# Designing a nanobody against a Spirosoma YCII-related protein

The target is a YCII-related domain-containing protein from Spirosoma.

Target sequence: MKYVIHAYDHPASLDRRMAVRPAHLDYVRQLKANGQFILGGALLDPDGQMIGSMLMLELESDEQLRQYLLTDPYIVERVWDRIDVKPFRQADV

Starting nanobody, numbered sequentially rather than by an antibody scheme: QVQLVESGGGLVQAGGSLRLSCTASGRIFDTSDMAWFRQAPGKEREFLATVFIRSGNTYYMDSVKGRFTISRDKGKNTVYLQMDSLKPEDTAVYYCTAALYGDIVRLYWGQGTQVTVSS

Predicted complex (target, then binder):
Amino acid sequence: MKYVIHAYDHPASLDRRMAVRPAHLDYVRQLKANGQFILGGALLDPDGQMIGSMLMLELESDEQLRQYLLTDPYIVERVWDRIDVKPFRQADV
Amino acid sequence: QVQLVESGGGLVQAGGSLRLSCTASGRIFDTSDMAWFRQAPGKEREFLATVFIRSGNTYYMDSVKGRFTISRDKGKNTVYLQMDSLKPEDTAVYYCTAALYGDIVRLYWGQGTQVTVSS
């Protein structure tokens, strides 16, 4: 199952995001190595500042999704304030 | 109102055992995946184990698998972490966490309990 994650940072959290980012990217590289990362990156405001993240993951179960939500450094270190997760079906085009 | 109360931390010799407890409000306990994390001095907070509310299945990180056991007592709204074969590297503040999955994902944290493993 594919999942789309839209996450938005706490107000005034850019310094914390930048401090945690190396751990977050290492974690994402592990997801990619396991075939679980499709794409993702930072959401930007109009001035190009990072304000959140978008990720698309391929996971085998709801339990794997819940494991991810317990382990991503941006979640554990409270960089992300609001985390919206939706199952996703890619259009056949 | 979300309240998570940890207990059972303390000083123990290497090779020893300790059981941590975390009591949650009944509403939170009945609707959440319960989990344990730890944070050693100078290190990032680390996920250890969870019990999934819907299935009752458990999941462990490799660093603690086979030594730590998470369990639930529905009658007491309590989750436990049984820690066996403790090592000095297990010294940390241990946190109980409740994870709720609604429209927005929410994690609630306890205040933490200190575990110190002496050599």
């Amino acid at each position: 199952m594919k999942y789309v994650i839209h996450a938005y940072d706490h107000p005034a959290s850019l310094d914390r995001r930048m401090a945690v980012r190396p751990a977050h990217l290492d974690y994402v590289r592990q997801l990619k190595a396991n075939g679980q990362f499709i794409l993702g990156g930072a959401l930007l405001d109009p001035d190009g500042q990072m304000i959140g993240s978008m990720l698309m993951l391929e996971l085998e179960s709801d339990e794997q999704l819940r494991q991810y939500l317990l382990t991503d450094p941006y979640i554990v270190e409270r960089v992300w304030d609001r985390i919206d997760v939706k199952p996703f079906r890619q259009a056949d085009v | 109102q979300v309240q998570l109360v940890e207990s059972g931390g303390g000083l123990v010799q290497a090779g020893g055992s300790l059981r941590l407890s975390c009591t949650a409000s009944g509403r939170i306990f009945d609707t959440s995946d319960m989990a344990w994390f730890r944070q050693a001095p100078g290190k990032e907070r680390e996920f250890l184990a969870t019990v999934f509310i819907r299935s009752g299945n458990t999941y462990y990180m490799d660093s603690v698998k086979g030594r730590f056991t998470i369990s639930r007592d529905k009658g007491k709204n309590t989750v436990y972490l049984q820690m066996d074969s403790l090592k000095p590297e297990d010294t940390a503040v241990y946190y109980c966490t409740a994870a709720l999955y609604g429209d927005i994902v929410r994690l609630y944290w306890g205040q933490g309990t200190q575990v110190t493993v002496s050599s």

All structures and binding outcomes here are computed predictions, not laboratory measurements.

## The CDR3 and CDR2 loops

Trial 1 makes the substitution L107Y in the binder's CDR3, and the predicted affinity improves. Leu107 rests against target Ile75. Tyrosine keeps that contact, reaches target Ile83 and forms a hydrogen bond to the backbone of target Leu69. A ring tipped with a hydroxyl seems well suited to this spot, where nonpolar side chains lie beside an available backbone group. Elsewhere, binder Arg106 meets target Arg82, while binder Ala35 and Val105 lose touch with target Leu70 and Leu69, respectively. This variant becomes the working design, against which the next trial is compared.

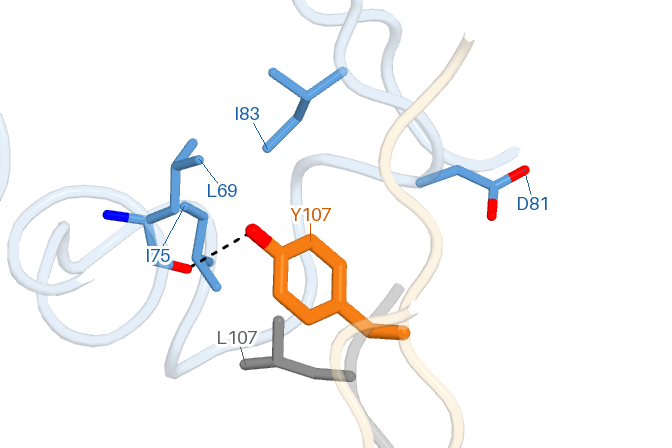
L107Y among target Leu69, Ile75, Asp81 and Ile83, with the old side chain gray, the new one orange and the target's residues blue. In every panel, a dashed line is a polar contact in that particular model; the text counts only contacts that most of the models share.

Trial 2 combines S55A and Y107Q, and the binder is predicted to grip the target far worse. The model cannot place it with confidence, so its new contacts are unknown. Alanine lacks the hydroxyl with which Ser55 bonds to target Glu63, and glutamine lacks the ring that lies against target Ile75 and Ile83. Either loss could be responsible, and neither substitution is kept.

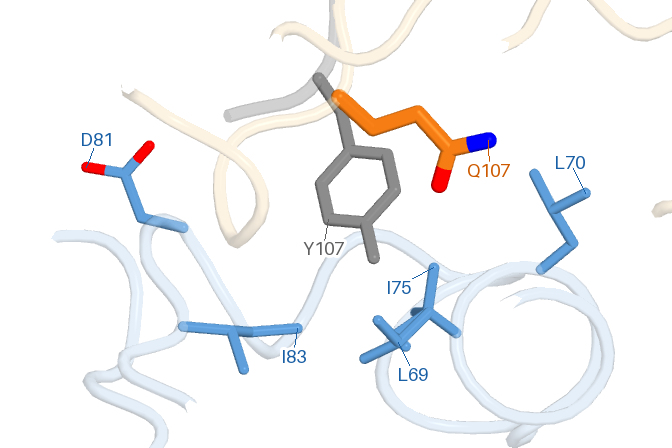
Y107Q laid onto the earlier design's pose, with target Leu69, Leu70, Ile75, Asp81 and Ile83.

Trial 3 tests I53V in CDR2, which, per the model, probably leaves recognition of the target intact. Isoleucine and valine both merely graze target Arg66, so shortening the side chain appears to cost little. The working design retains Ile53.

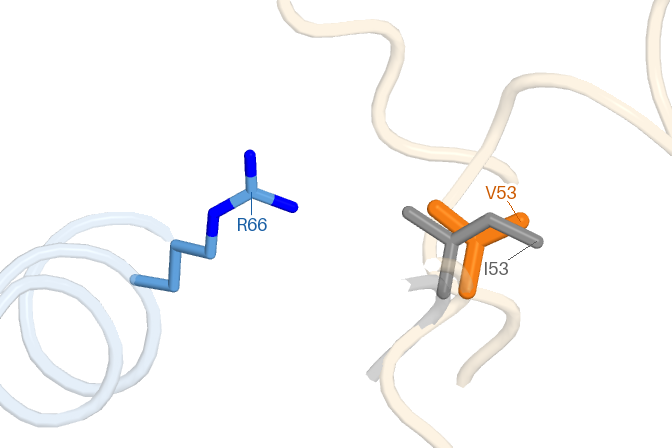
I53V beside target Arg66.

Trial 4 introduces Y101W in CDR3, and predicted binding is improved. In the working design, Tyr101 leans only on target Arg66, whereas tryptophan spans target Leu65, Arg66, Leu69 and Val85. The larger ring plausibly buries more nonpolar surface between the target's helix and strand. Other contacts shift too: binder Ala35 and Ala99 replace Phe37 and Phe47 against target Leu70, and binder Thr50 gains a hydrogen bond to target Gln67. Trp101 joins Tyr107 in the working design.

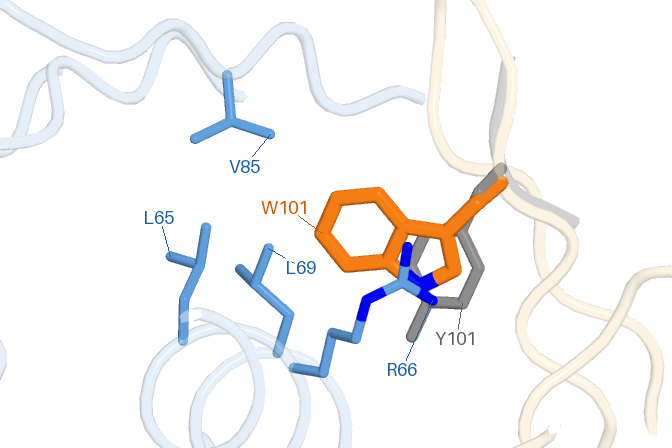
Y101W with target Leu65, Arg66, Leu69 and Val85.

## Along the target's helix

Trial 5 makes D33M in CDR1, and the computed affinity declines sharply. Asp33 forms a salt bridge with target Arg66, but the methionine variant has no reliable bound arrangement. Methionine is uncharged and cannot replace that ion pair, which suggests that the bridge helps anchor the complex. Asp33 stays.

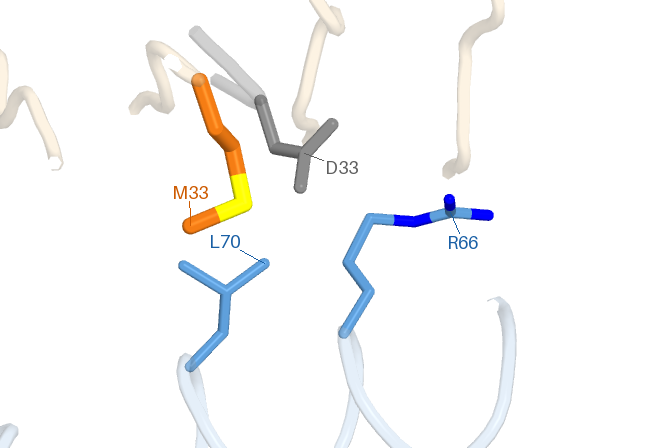
D33M near target Arg66 and Leu70.

With Y107T, in trial 6, the binder is expected to hold the target far less well. Tyr107 now lies against target Leu69, Ile75 and Ile83 while bonding to the Leu69 backbone. With threonine, the model finds no convincing pose. Threonine also has a hydroxyl, but it is probably too short to reach the same backbone or fill the space left by the ring. The substitution is discarded.

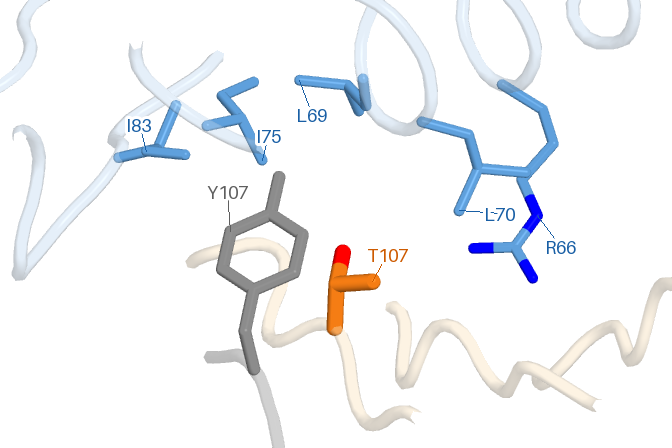
Y107T with target Arg66, Leu69, Leu70, Ile75 and Ile83.

Trial 7 pairs A99Y with D103R in CDR3, and by the model's estimate this greatly impairs recognition. Tyr99 touches target Leu70, as alanine does, and Arg103 only skims target Asp84 and Lys86, as aspartate does. However, binder Thr50 and Phe52 lose their contacts with target Gln67, and binder Phe37 and Phe47 take over from Ala35 at target Leu70. A bulky residue at 99 may shift the binder on the helix, although the charge reversal at 103 could also contribute. Neither is carried forward.

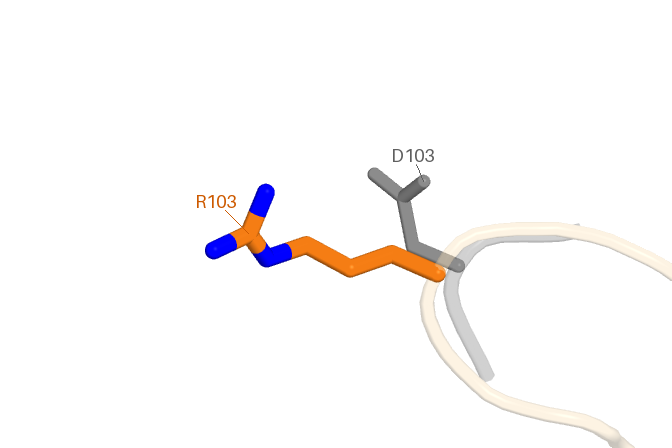
D103R, with no target residue close enough to be drawn.

Trial 8 combines Y59F and Y107S, and modelled binding is severely impaired. Tyr59 normally rests on target Gln67, but this variant's placement is too uncertain to show whether phenylalanine does the same. Position 59 loses only a hydroxyl, whereas 107 loses a whole ring. Given the result for Y107T, serine is the likelier cause, though Y59F is not tested alone. The working design keeps both tyrosines.

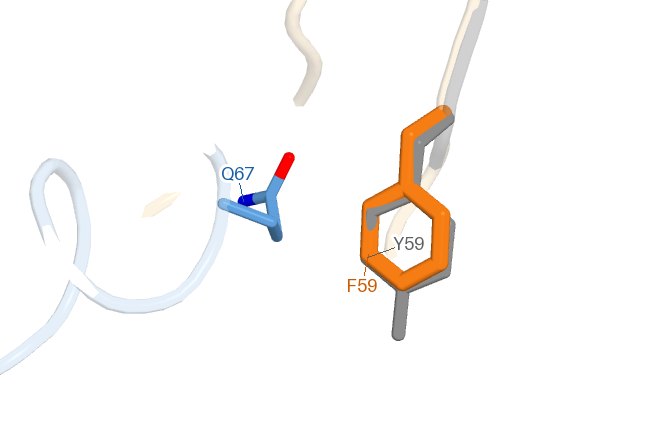
Y59F laid onto the earlier design's pose, beside target Gln67.

For the D33S and S55I variant of trial 9, predicted affinity falls steeply. No dependable complex emerges. Serine at 33 gives up the charge that pairs with target Arg66, and isoleucine at 55 gives up the hydroxyl that bonds to target Glu63. The result agrees with D33M, but the share due to each substitution is unknown. Both are dropped.

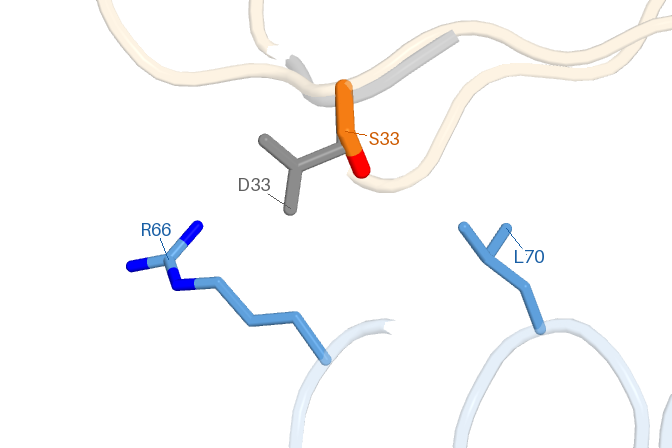
D33S laid onto the earlier design's pose, with target Arg66 and Leu70.

## The target's strand and the surface around Leu70

With I104R and Y107N, in trial 10, the binder's predicted grip is far weaker. Ile104 lies along target Arg82, Ile83 and Asp84, and the variant cannot be positioned reliably. An arginine here might pair with target Asp84, but might equally be repelled by target Arg82. Because asparagine also removes the ring at 107, the trial says little about position 104 itself. The working design is unchanged.

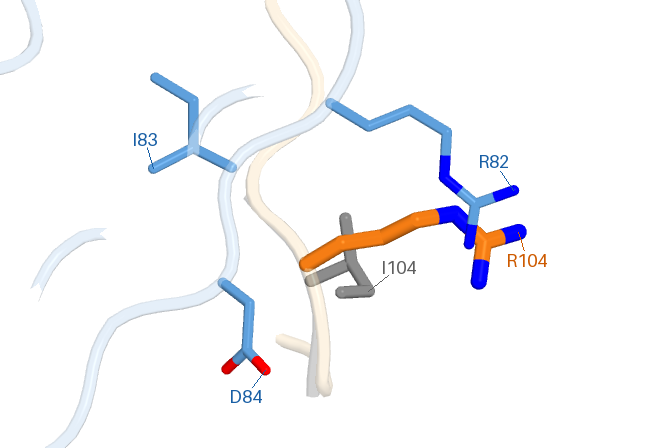
I104R laid onto the earlier design's pose, with target Arg82, Ile83 and Asp84.

Trial 11 makes D103S, which the model suggests leaves recognition about the same. Both side chains sit at the fringe of the interface, scarcely reaching target Asp84 and Lys86, so the negative charge at 103 appears dispensable. Binder Val105 regains its packing against target Ile83 without evident benefit. Asp103 is retained.

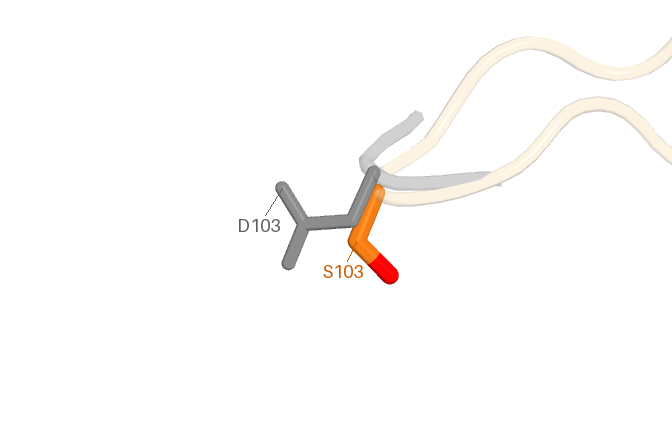
D103S, with no target residue near enough to appear.

Trial 12 combines A35W and N57R, and predicted binding is badly impaired. Ala35 sits against target Leu70, and Asn57 forms a hydrogen bond with target Glu63. The variant yields no trustworthy pose for comparison. Tryptophan may be too large for a space occupied by a methyl group. Arginine, though complementary in charge to glutamate, may be too long to reproduce the fit of asparagine. These effects cannot be separated, and both substitutions are set aside.

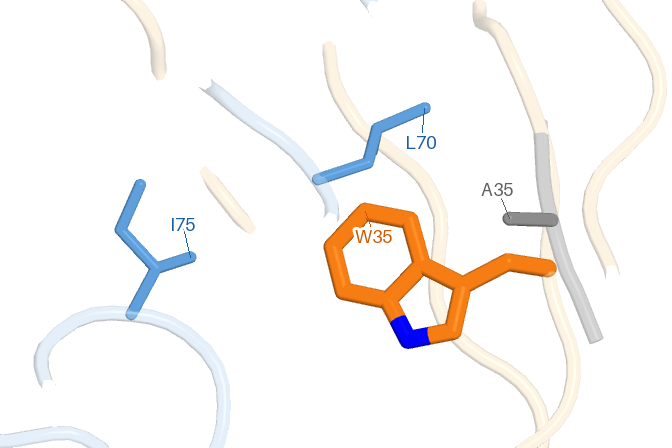
A35W near target Leu70 and Ile75.

Trial 13 places T97R at the base of CDR3, and the expected affinity drops greatly. Thr97 only brushes target Leu70, yet with arginine the model no longer settles on a complex. So slight a contact does not explain the loss. One possibility is that a long, charged side chain cannot be accommodated beside this nonpolar surface. Thr97 stays.

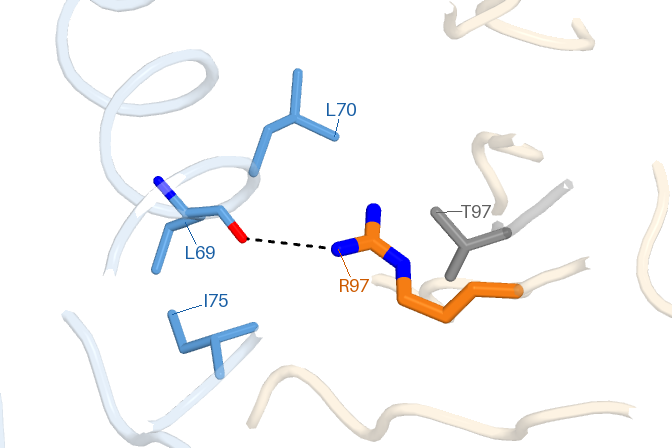
T97R with target Leu69, Leu70 and Ile75.

With D103I and Y107W, in trial 14, the binder is predicted to hold the target much more weakly. Ile103 remains peripheral. Trp107 still covers target Leu69, Ile75 and Ile83, but the hydrogen bond to the Leu69 backbone disappears. Binder Trp101 also loses target Val85, and binder Ala35 loses target Leu70. Since position 103 tolerates serine, suspicion falls on the larger ring and missing bond at 107, although isoleucine at 103 may carry its own cost. Neither substitution is adopted.

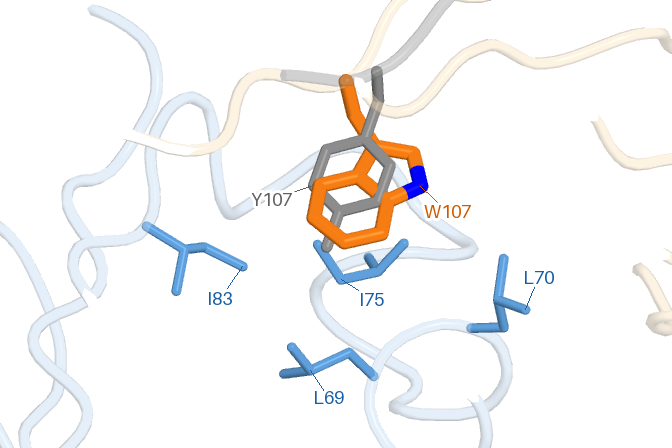
Y107W among target Leu69, Leu70, Ile75 and Ile83.

## Around target Glu63 and Arg66

Trial 15 tests F52Y in CDR2, which, according to the model, probably leaves recognition as it is. Phe52 lies across target Glu63, Arg66 and Gln67. Tyrosine stays against Glu63 and Arg66 and forms a hydrogen bond to Gln67, while binder Thr50 loses its own bond to that residue. This exchange may explain why the added hydroxyl brings no net gain. The working design keeps Phe52.

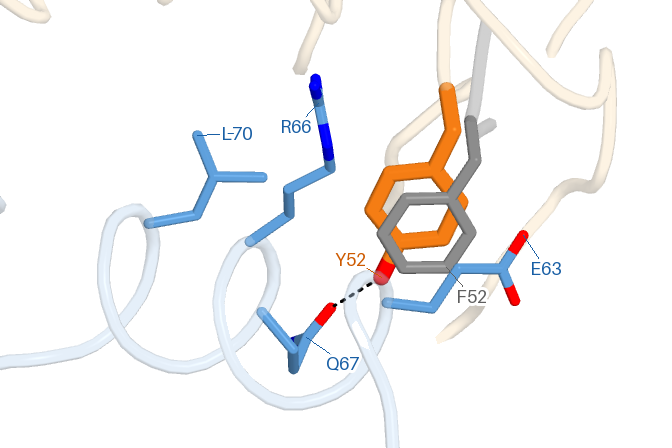
F52Y with target Glu63, Arg66, Gln67 and Leu70.

Trial 16 makes F52E, and computed binding is strongly impaired. The ring's packing is gone, and glutamate hardly reaches target Arg66, forming no salt bridge. Binder Ser55 and Asn57 lose their hydrogen bonds to target Glu63, as does binder Thr50 to target Gln67. An aromatic ring at 52 seems to support this polar network, whereas a carboxylate may repel target Glu63. The substitution is rejected.

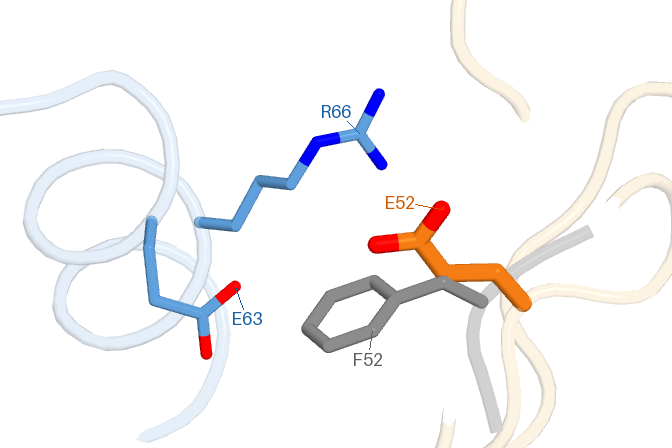
F52E with the old binder laid onto the new pose, beside target Glu63 and Arg66.

For the I53T and R54T variant of trial 17, the predicted affinity improves. Ile53 only grazes target Arg66, and Arg54 has no steady partner in the working design. Both threonines make just glancing contact with target Arg66, so direct contacts do not explain the gain. In the starting design, however, binder Arg54 lies close to target Arg66, and removing its positive charge may ease repulsion. Binder Asp33 now nestles against that arginine, and binder Phe37 and Phe47 return to target Leu70, while some contacts lapse, including the bond from binder Thr50 to target Gln67. Neither substitution can be credited alone, and both enter the working design.

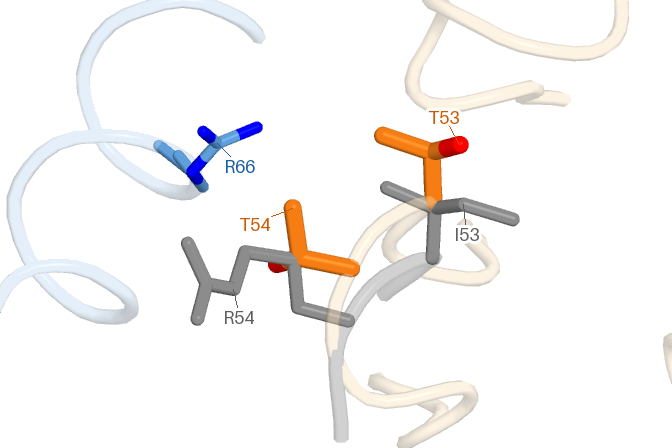
R54T and I53T beside target Arg66.

With D33Y, in trial 18, the binder's modelled grip is far worse. Asp33 both touches target Arg66 and pairs with its charge, and the tyrosine variant has no well-defined pose. An aromatic ring can stack against arginine, but here it apparently cannot stand in for a compact carboxylate. Asp33 is kept.

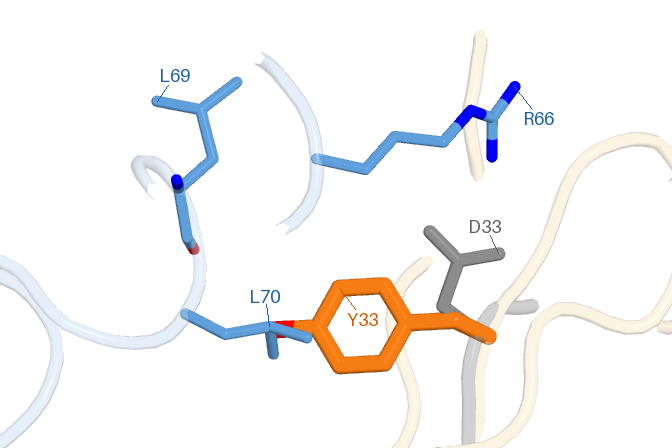
D33Y laid onto the earlier design's pose, with target Arg66, Leu69 and Leu70.

## The interface as a whole

The best design carries I53T, R54T, Y101W and L107Y, and it is predicted to bind far better than the starting nanobody.

Final sequence: QVQLVESGGGLVQAGGSLRLSCTASGRIFDTSDMAWFRQAPGKEREFLATVFTTSGNTYYMDSVKGRFTISRDKGKNTVYLQMDSLKPEDTAVYYCTAALWGDIVRYYWGQGTQVTVSS

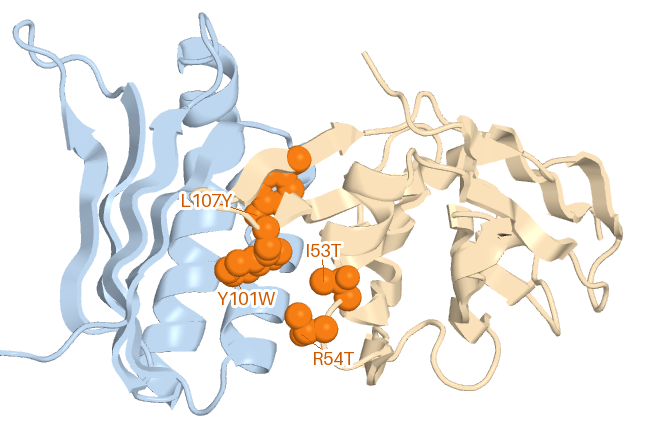
The final complex, with the target pale blue, the binder pale orange and the side chains that differ from the start shown as orange spheres.

The predictions favor a binder that covers the target's nonpolar surface with well-fitted aromatic rings. Tryptophan at binder position 101 spans target Leu65, Arg66, Leu69 and Val85. Tyrosine at 107 lies against target Ile75 and Ile83 and bonds to the Leu69 backbone. Nearby, binder Val105 pairs backbone to backbone with target Ile83, and the binder's framework residues Phe37, Phe47 and Trp109 together cover target Leu70, Thr71 and Val76, though no trial varies these binder positions.

At the charged end of the target's helix, the predictions favor aspartate at binder position 33, opposite target Arg66, and phenylalanine or tyrosine at 52. Small polar residues at 55 and 57 supply hydrogen bonds to target Glu63, although they are varied only alongside other positions. Threonines at 53 and 54 are preferred as a pair to isoleucine and arginine.

The predictions argue against removing the charge at 33, shrinking the side chain at 107, or placing glutamate at 52 or arginine at 97. With less certainty, because the evidence comes from paired substitutions, they also disfavor tryptophan at 107 and bulky rings at 35 and 99, where alanine appears to leave room for target Leu70.